# Nanobody swaps against a putative lipoprotein from Cystobacterineae

The surface covered by this nanobody combined helices, strands and loops of its target, a putative lipoprotein from Cystobacterineae, and mixed hydrophobic side chains with polar and charged ones. All structures and outcomes below were computed from a structural model, so they are plausible predictions that have not been verified by measurement.

Target sequence: MPTALSEPVRFPDSYDGSVRTEGAATRALAVAMNDFLPPGRSLKGENPPVARCLSRWETYDISILRATDDLFFIQFSPILARCGLDDSTIMDAGAEYAVDGQGRILAVH

Starting nanobody: QVQLVESGGALVQPGGSLRLSCAASGFTLSSRSMSWYRQAPGKEREWVAVIGGVLRLTSYEDSVKGRFTISRDDARNTVYLQMNSLKPEDTAVYYCARQDYYGGGGYLYWGQGTQVTVSS

A model of the two together, with the target as the first chain:
């Protein structure tokens, strides 16, 4: 097989049109993500096709709501169709996290 | 006050089985990921297994796959580690841990541990 050629990455001249997010919200999201789907681990469940689907971040829509300066809510909503599964297959696979401004998980629903 | 109390450690022969328990108090396990770690003499603590609270998915360190099973009973606020086909290299203090994240890094809340000794 031929070795793939790669160009050095060139950074843009500007970030016009970029999506911006605040660091505290990003930290809260990272904390919730690491709790919900631990990084670097091969997760398994009793139904392998469903477990494989639910183990991928691409399966989820993620919502972040800043309630106060020190309180964030993060919702993970699985979209099973992205794995070729019927949306009615799993009803309770999502989660909501409450995370404070310091990255502490206050509650999981 | 949050407490995790591990139990079930014992001296066993190679090939034997043990079931470890981790009783949680001061918080409910409900929807939280929980882990087991172990520390052998002269080594750093190492991750062994994790079980998610919401999805109940599990993962295991390579050397224990197929031999160890993590489980949880949220009604009893307890996490378990079923250990089968034990080997001398499994000798360690086993700790139950709650995954918490504060600041820019991970933070684990630990129990006091339970000693597992596997010797021929």
């Amino acid at each position: 097989m031929p070795t793939a050629l790669s160009e050095p990455v060139r950074f843009p001249d500007s970030y016009d049109g970029s999506v911006r997010t605040e660091g505290a919200a990003t930290r809260a999201l990272a904390v919730a993500m690491n709790d919900f789907l631990p990084p670097g681990r091969s997760l398994k469940g009793e139904n392998p096709p469903v477990a494989r689907c639910l183990s991928r971040w691409e399966t989820y829509d993620i919502s972040i709501l800043r309630a106060t300066d020190d309180l964030f809510f993060i919702q993970f909503s699985p979209i099973l169709a992205r794995c070729g599964l019927d949306d009615s297959t799993i009803m309770d696979a999502g989660a909501e996290y409450a995370v404070d401004g310091q990255g502490r998980i206050l509650a999981v629903h | 006050q949050v407490q995790l109390v591990e139990s079930g450690g014992a001296l066993v022969q190679p090939g034997g089985s043990l079931r470890l328990s981790c009783a949680a108090s001061g918080f409910t396990l409900s929807s939280r990921s929980m882990s087991w770690y172990r520390q052998a003499p002269g080594k750093e603590r190492e991750w062994v297994a994790v079980i998610g609270g919401v999805l109940r998915l599990t993962s295991y360190e390579d050397s224990v796959k197929g031999r160890f099973t993590i489980s949880r009973d949220d009604a009893r606020n307890t996490v378990y580690l079923q250990m089968n086909s034990l080997k001398p290299e499994d000798t360690a203090v086993y700790y139950c841990a709650r995954q918490d994240y504060y600041g820019g890094g991970g933070y684990l809340y630990w129990g006091q541990g339970t000693q597992v000794t596997v010797s021929s």

Residues are numbered sequentially along each chain, without an antibody numbering scheme, and CDR1 to CDR3 are the nanobody's binding loops. Every swap was made in the binder and judged against the current lead, initially the starting nanobody.

## Leu55Tyr

Leu55Tyr, in CDR2, was predicted to be severely damaging. The leucine had rested against target Phe36, Leu54 and Ala93, whereas the tyrosine design could not be placed reliably. This hydrophobic patch probably had little room for a rigid ring with a polar hydroxyl.

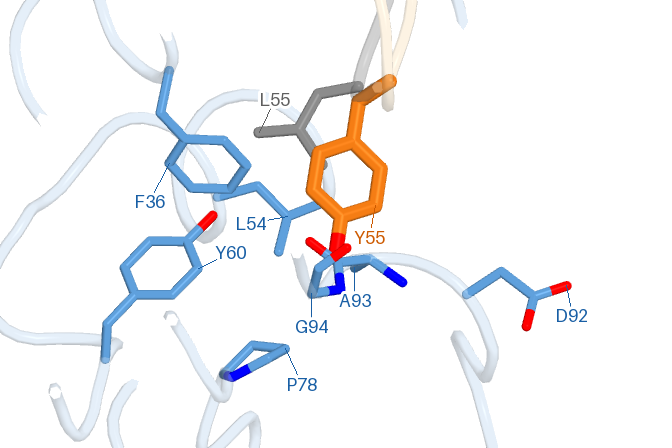
Leu55Tyr overlaid on the earlier pose, with the old side chain gray, the new one orange and target residues, including Phe36, Leu54 and Ala93, blue. The close-ups each come from a single predicted structure, whose polar contacts are dashed; the text follows the consensus of the predictions, so the two can differ.

## Ser31Val/Tyr101Ser/Tyr102Trp

Together, Ser31Val/Tyr101Ser/Tyr102Trp were predicted to be damaging. In CDR1, Ser31 had touched target Val108, while in CDR3, Tyr101 had met target Val31 and Asn34, and Tyr102 target Arg104. The new binding geometry was uncertain, and no single swap could be blamed.

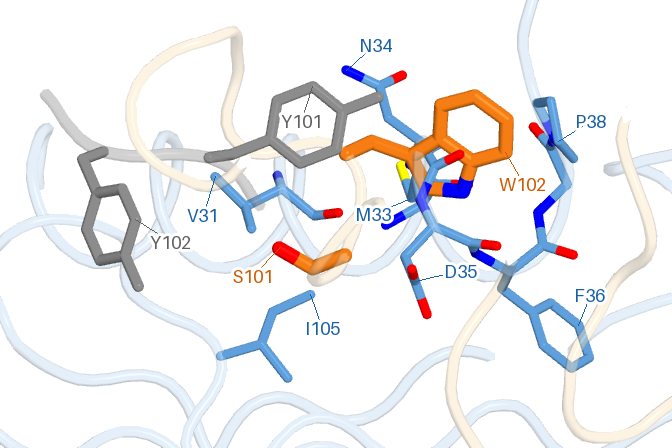
Tyr101Ser and Tyr102Trp overlaid on the earlier pose near target Val31, Asn34 and Ile105.

## Thr58Asp

The CDR2 swap Thr58Asp was predicted to be highly damaging. Thr58 had shared a backbone-to-backbone hydrogen bond with target Lys44, but no dependable pose emerged with aspartate. A negative charge near lysine might look attractive, and the contacts did not explain the result.

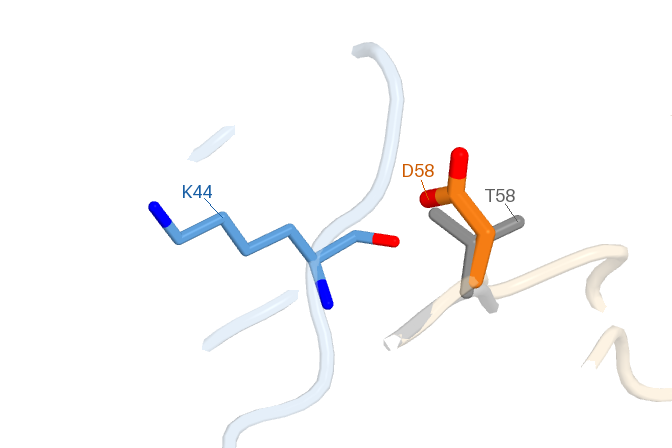
Thr58Asp overlaid on the earlier pose beside target Lys44.

## Val50Ala/Gly52Thr/Gly106Glu

Val50Ala/Gly52Thr/Gly106Glu was predicted to be strongly advantageous and became the current lead. In CDR2, residue 50 traded contact with target Pro38 for Arg41, and Thr52 settled against target Pro38 and Leu43, where glycine had made no lasting contact. In CDR3, residue 106 had no steady target partner before or after, although Tyr102 gained a hydrogen bond to target Arg104. Threonine plausibly filled a gap, but this design could not apportion the credit.

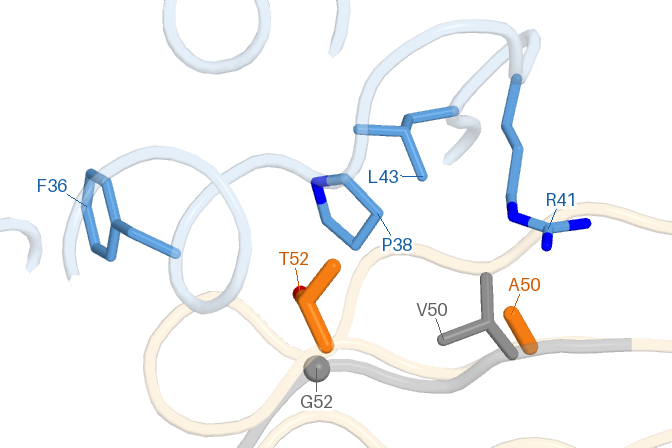
Val50Ala and Gly52Thr with target Phe36, Pro38, Arg41 and Leu43.

## Gly103Tyr

In CDR3, Gly103Tyr was predicted to be damaging. Tyrosine kept glycine's backbone hydrogen bond with target Gln102 and added packing against target Arg27 and Gln102. Next door, binder Tyr102 lost its packing and hydrogen bond with target Arg104. The loop may have needed glycine's flexibility more than it needed extra contacts.

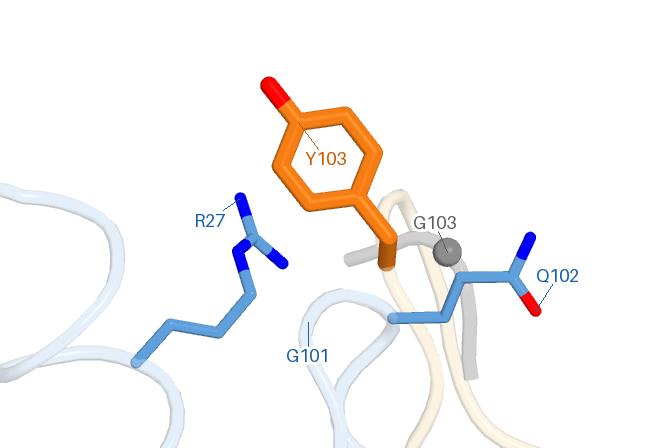
Gly103Tyr with target Arg27, Gly101 and Gln102.

## Arg32Tyr/Leu57Val/Tyr101Glu

Arg32Tyr/Leu57Val/Tyr101Glu, spanning all three loops, was predicted to be severely damaging and left the pose unresolved. In the current lead, Arg32 formed a salt bridge with target Asp35 and touched target Ile105. Leu57 lay against target Leu43, Lys44, Ala51 and Ser55, and Tyr101 against target Val31 and Asn34. Losing the positive charge, the leucine's reach or the aromatic ring could each have mattered.

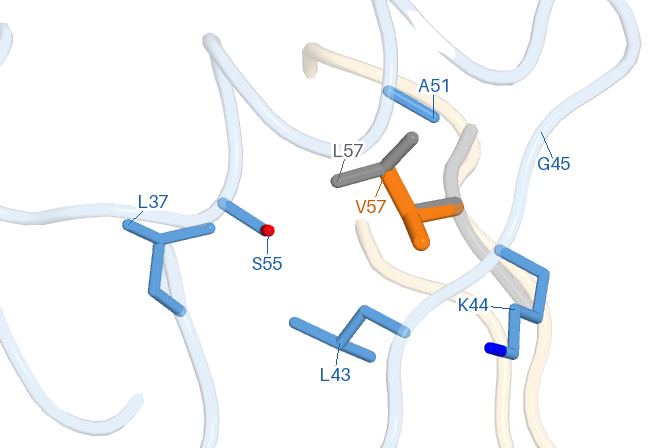
Leu57Val overlaid on the earlier pose among target Leu43, Lys44, Ala51 and Ser55.

## Ser31Thr/Arg32His/Leu57Lys

The prediction for Ser31Thr/Arg32His/Leu57Lys was highly damaging, with no trustworthy placement. Threonine added bulk beside target Val108, the shorter and mostly neutral histidine replaced the partner of target Asp35, and lysine brought charge toward target Leu43 and Lys44. Any of these might have contributed.

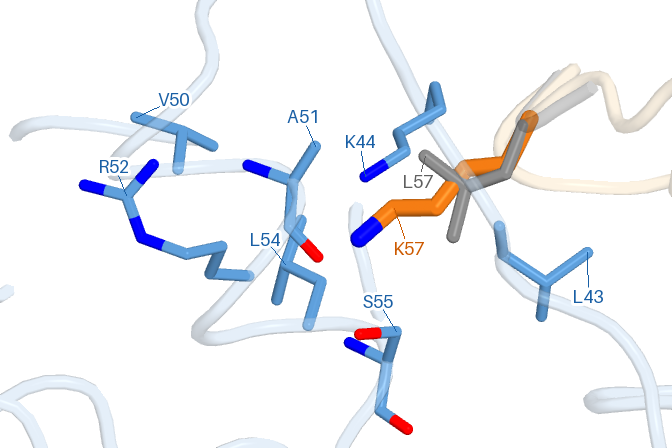
Leu57Lys overlaid on the earlier pose near target Leu43, Lys44, Ala51 and Ser55.

## Thr58Ile

Thr58Ile was predicted to be damaging. The backbone hydrogen bond with target Lys44 survived, though binder Tyr102 lost its hydrogen bond to target Arg104. Since isoleucine retains threonine's branching and aspartate is polar, the position may have preferred a small, uncharged residue with both properties.

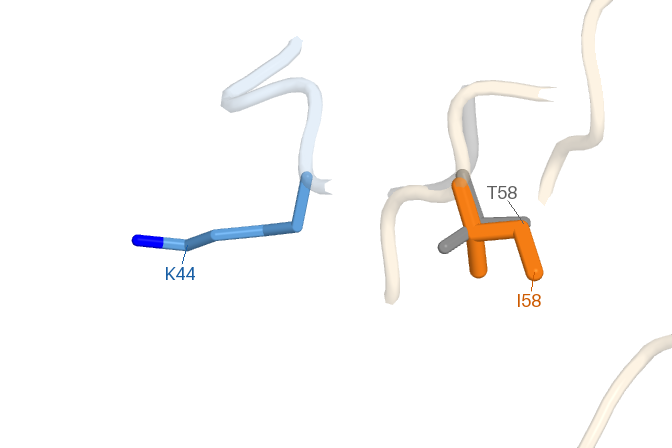
Thr58Ile beside target Lys44.

## Ala50Val

Restoring valine through Ala50Val was predicted to be advantageous, and this design became the current lead. Alanine had leaned on target Arg41, while valine only grazed target Pro38, Arg41 and Leu43, so the contacts did not explain the gain. The comparison did imply that the earlier improvement came from Gly52Thr, Gly106Glu or both, which were retained.

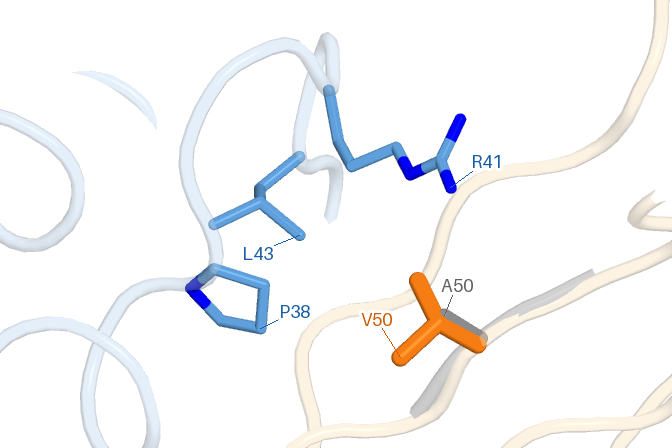
Ala50Val with target Pro38, Arg41 and Leu43.

## Arg32Trp

Arg32Trp was predicted to be severely damaging. Tryptophan kept contact with target Ile105 and reached target Val108, but gave up the salt bridge to target Asp35. Binder Ser33 also lost a backbone hydrogen bond to that aspartate, and binder Val54 parted from target Ala95. Hydrophobic bulk apparently could not replace the charge pairing.

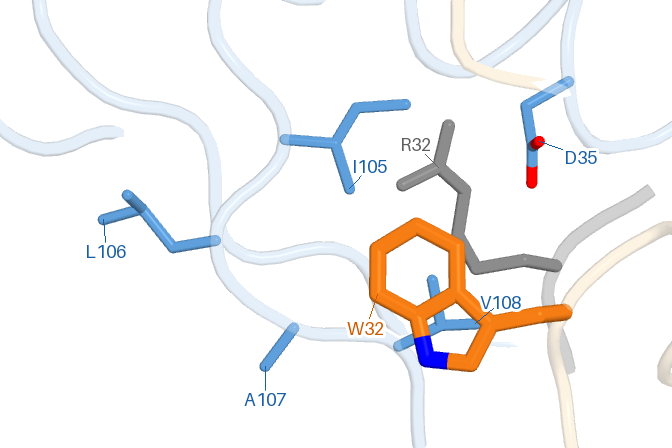
Arg32Trp with target Asp35, Ile105 and Val108.

## Tyr102Asn

Tyr102Asn was predicted to be tolerated, with no real change, so the current lead stood. Tyrosine had lain against target Arg104, whereas asparagine merely brushed target Gln102. The ring's contact therefore seemed to contribute little.

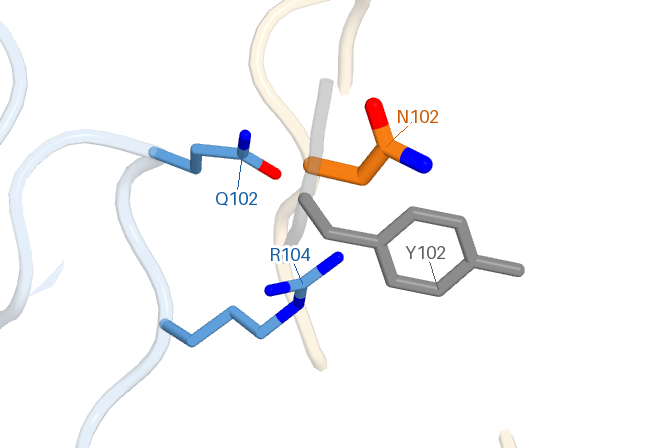
Tyr102Asn with target Gln102 and Arg104.

## Thr52Ile

Enlarging residue 52 through Thr52Ile was predicted to be highly damaging. Threonine had fitted against target Pro38 and Leu43, but isoleucine yielded no reliable arrangement. The space may have been too tight, or the hydroxyl may have helped shape CDR2.

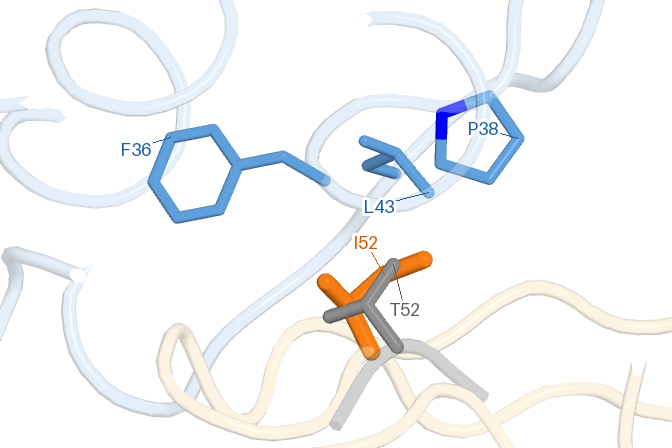
Thr52Ile overlaid on the earlier pose near target Phe36, Pro38 and Leu43.

## Leu55Met

Leu55Met came out as neutral in the prediction and was not carried forward. Methionine kept leucine's contacts with target Phe36, Leu54 and Ala93. Nearby, binder Val54 exchanged target Phe36 and Ala95 for Asp92, and binder Leu57 exchanged target Lys44 for Leu54. A flexible, nonpolar chain could apparently adapt where tyrosine could not.

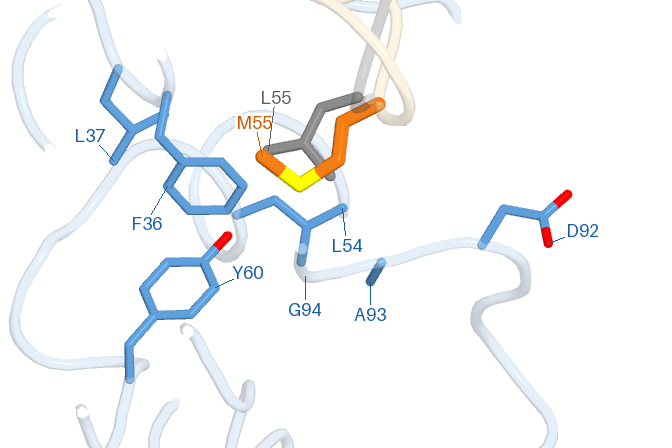
Leu55Met with target Phe36, Leu54, Asp92 and Ala93.

## Tyr102Ala

Tyr102Ala was predicted to be tolerated, leaving the current lead in place. Alanine gave up the packing against target Arg104 and only skimmed target Gln102. As with asparagine, this suggested a dispensable side chain, and it cast doubt on lost Tyr102 packing as the reason Gly103Tyr had fared worse.

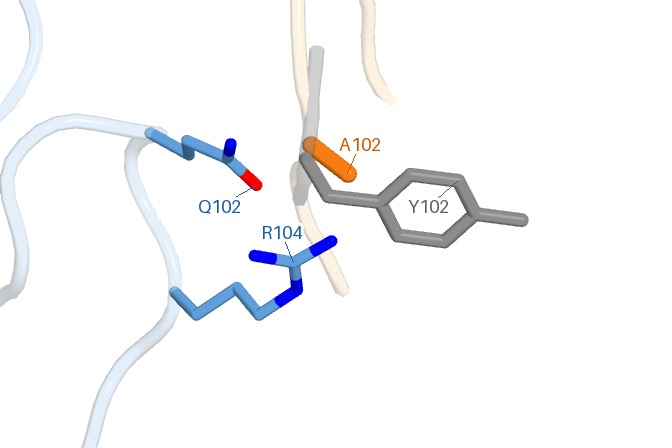
Tyr102Ala with target Gln102 and Arg104.

## Ser59Arg

In CDR2, Ser59Arg was predicted to be severely damaging. Serine's hydrogen bond to the backbone of target Ser42 gave way to bonds with the backbones of target Pro38, Pro39 and Arg41, plus packing against Gly40, Arg41 and Leu43. Binder Thr58 gained a hydrogen bond to the target Lys44 backbone, but binder framework residue Trp47 lost contact with target Arg41. The long, charged side chain perhaps displaced interactions worth more than those it added.

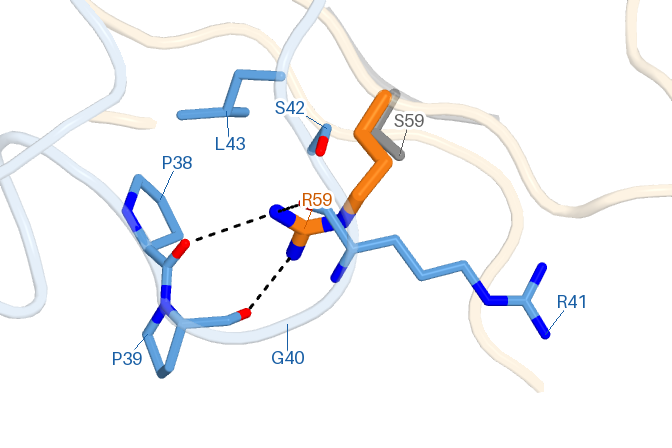
Ser59Arg with the target loop from Pro38 to Leu43.

## Ser31Gly

Predicted to be advantageous, Ser31Gly joined the current lead. Serine had rested on target Val108, while glycine made only glancing contact with target Asp35, Tyr97 and Val108. Greater backbone freedom may have helped CDR1 settle, though the contacts alone offered no explanation.

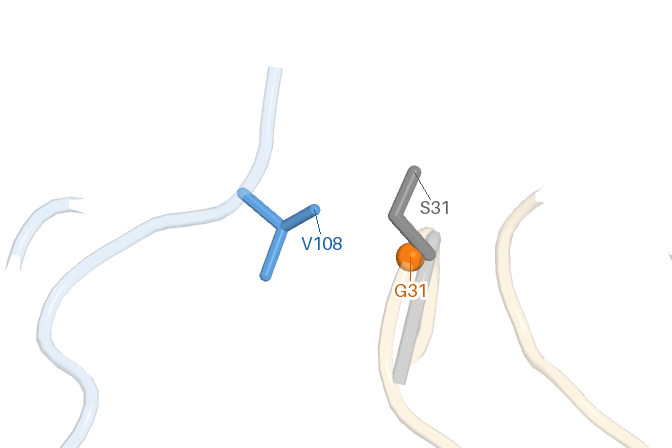
Ser31Gly beside target Val108.

## Ser30Gly/Val50Ala/Gln99Glu

The combination Ser30Gly/Val50Ala/Gln99Glu was predicted to be damaging. Neither Ser30 in CDR1 nor Gln99 in CDR3 had steadily engaged the target. Now Gly30 grazed target Val108, while target Arg41 received a salt bridge from binder Glu99, a hydrogen bond from binder Ser35 and firmer contact from binder Ala50. Alanine had already fared worse than valine there, but the other swaps could also have contributed.

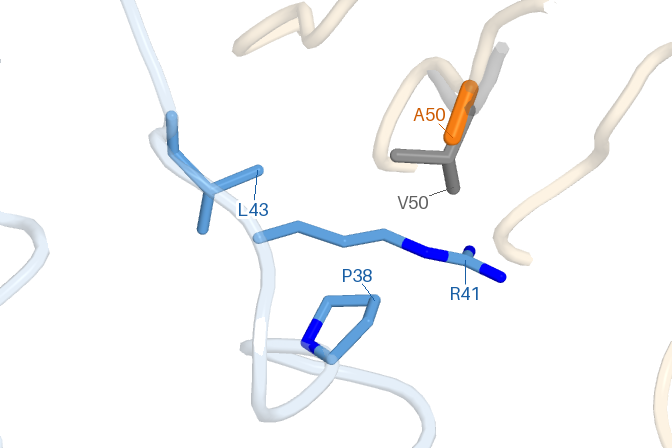
Val50Ala with target Pro38, Arg41 and Leu43.

## The resulting nanobody

The best design overall carried Ser31Gly/Gly52Thr/Gly106Glu, a combination predicted to be strongly advantageous over the start, and its interface was modelled with confidence.

Final sequence: QVQLVESGGALVQPGGSLRLSCAASGFTLSGRSMSWYRQAPGKEREWVAVITGVLRLTSYEDSVKGRFTISRDDARNTVYLQMNSLKPEDTAVYYCARQDYYGGGEYLYWGQGTQVTVSS

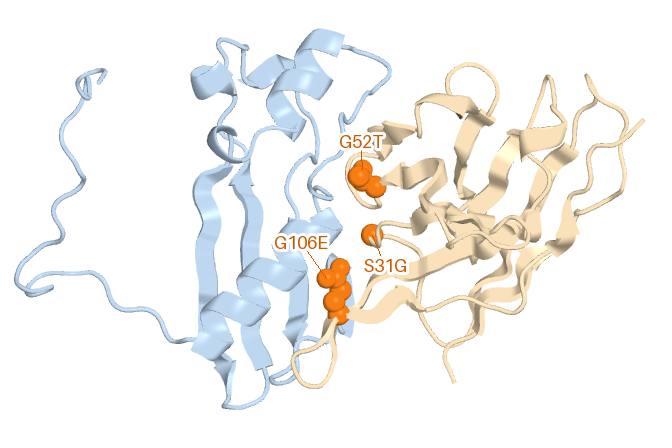
The final complex, with the target pale blue, the binder pale orange and Ser31Gly/Gly52Thr/Gly106Glu marked by orange spheres.

## What this target wanted from a binder

The predictions favored a closely fitted, largely hydrophobic CDR2. Binder Thr52 met target Pro38 and Leu43, Val54 met target Phe36 and Ala95, and Leu57 lay by target Leu43 and Ala51. Position 55 suited leucine or methionine against target Phe36, Leu54 and Ala93. Small, polar Thr58 and Ser59 held the target loop's backbone, while Trp47 covered target Arg41, and valine was preferred to alanine at 50.

In CDR1, the predictions favored glycine at 31 and a positively charged arginine at 32, which joined Ser33 in holding target Asp35. In CDR3, Tyr101 engaged target Val31, Asn34 and the Arg104 backbone, although it was never swapped alone. Glycine was preferred to tyrosine at 103, whereas 102 accepted smaller residues.

The swaps to avoid, on these predictions, were tryptophan at 32, isoleucine at 52, tyrosine at 55, aspartate or isoleucine at 58, and arginine at 59. Larger side chains repeatedly fared worse on this surface, even when they added contacts.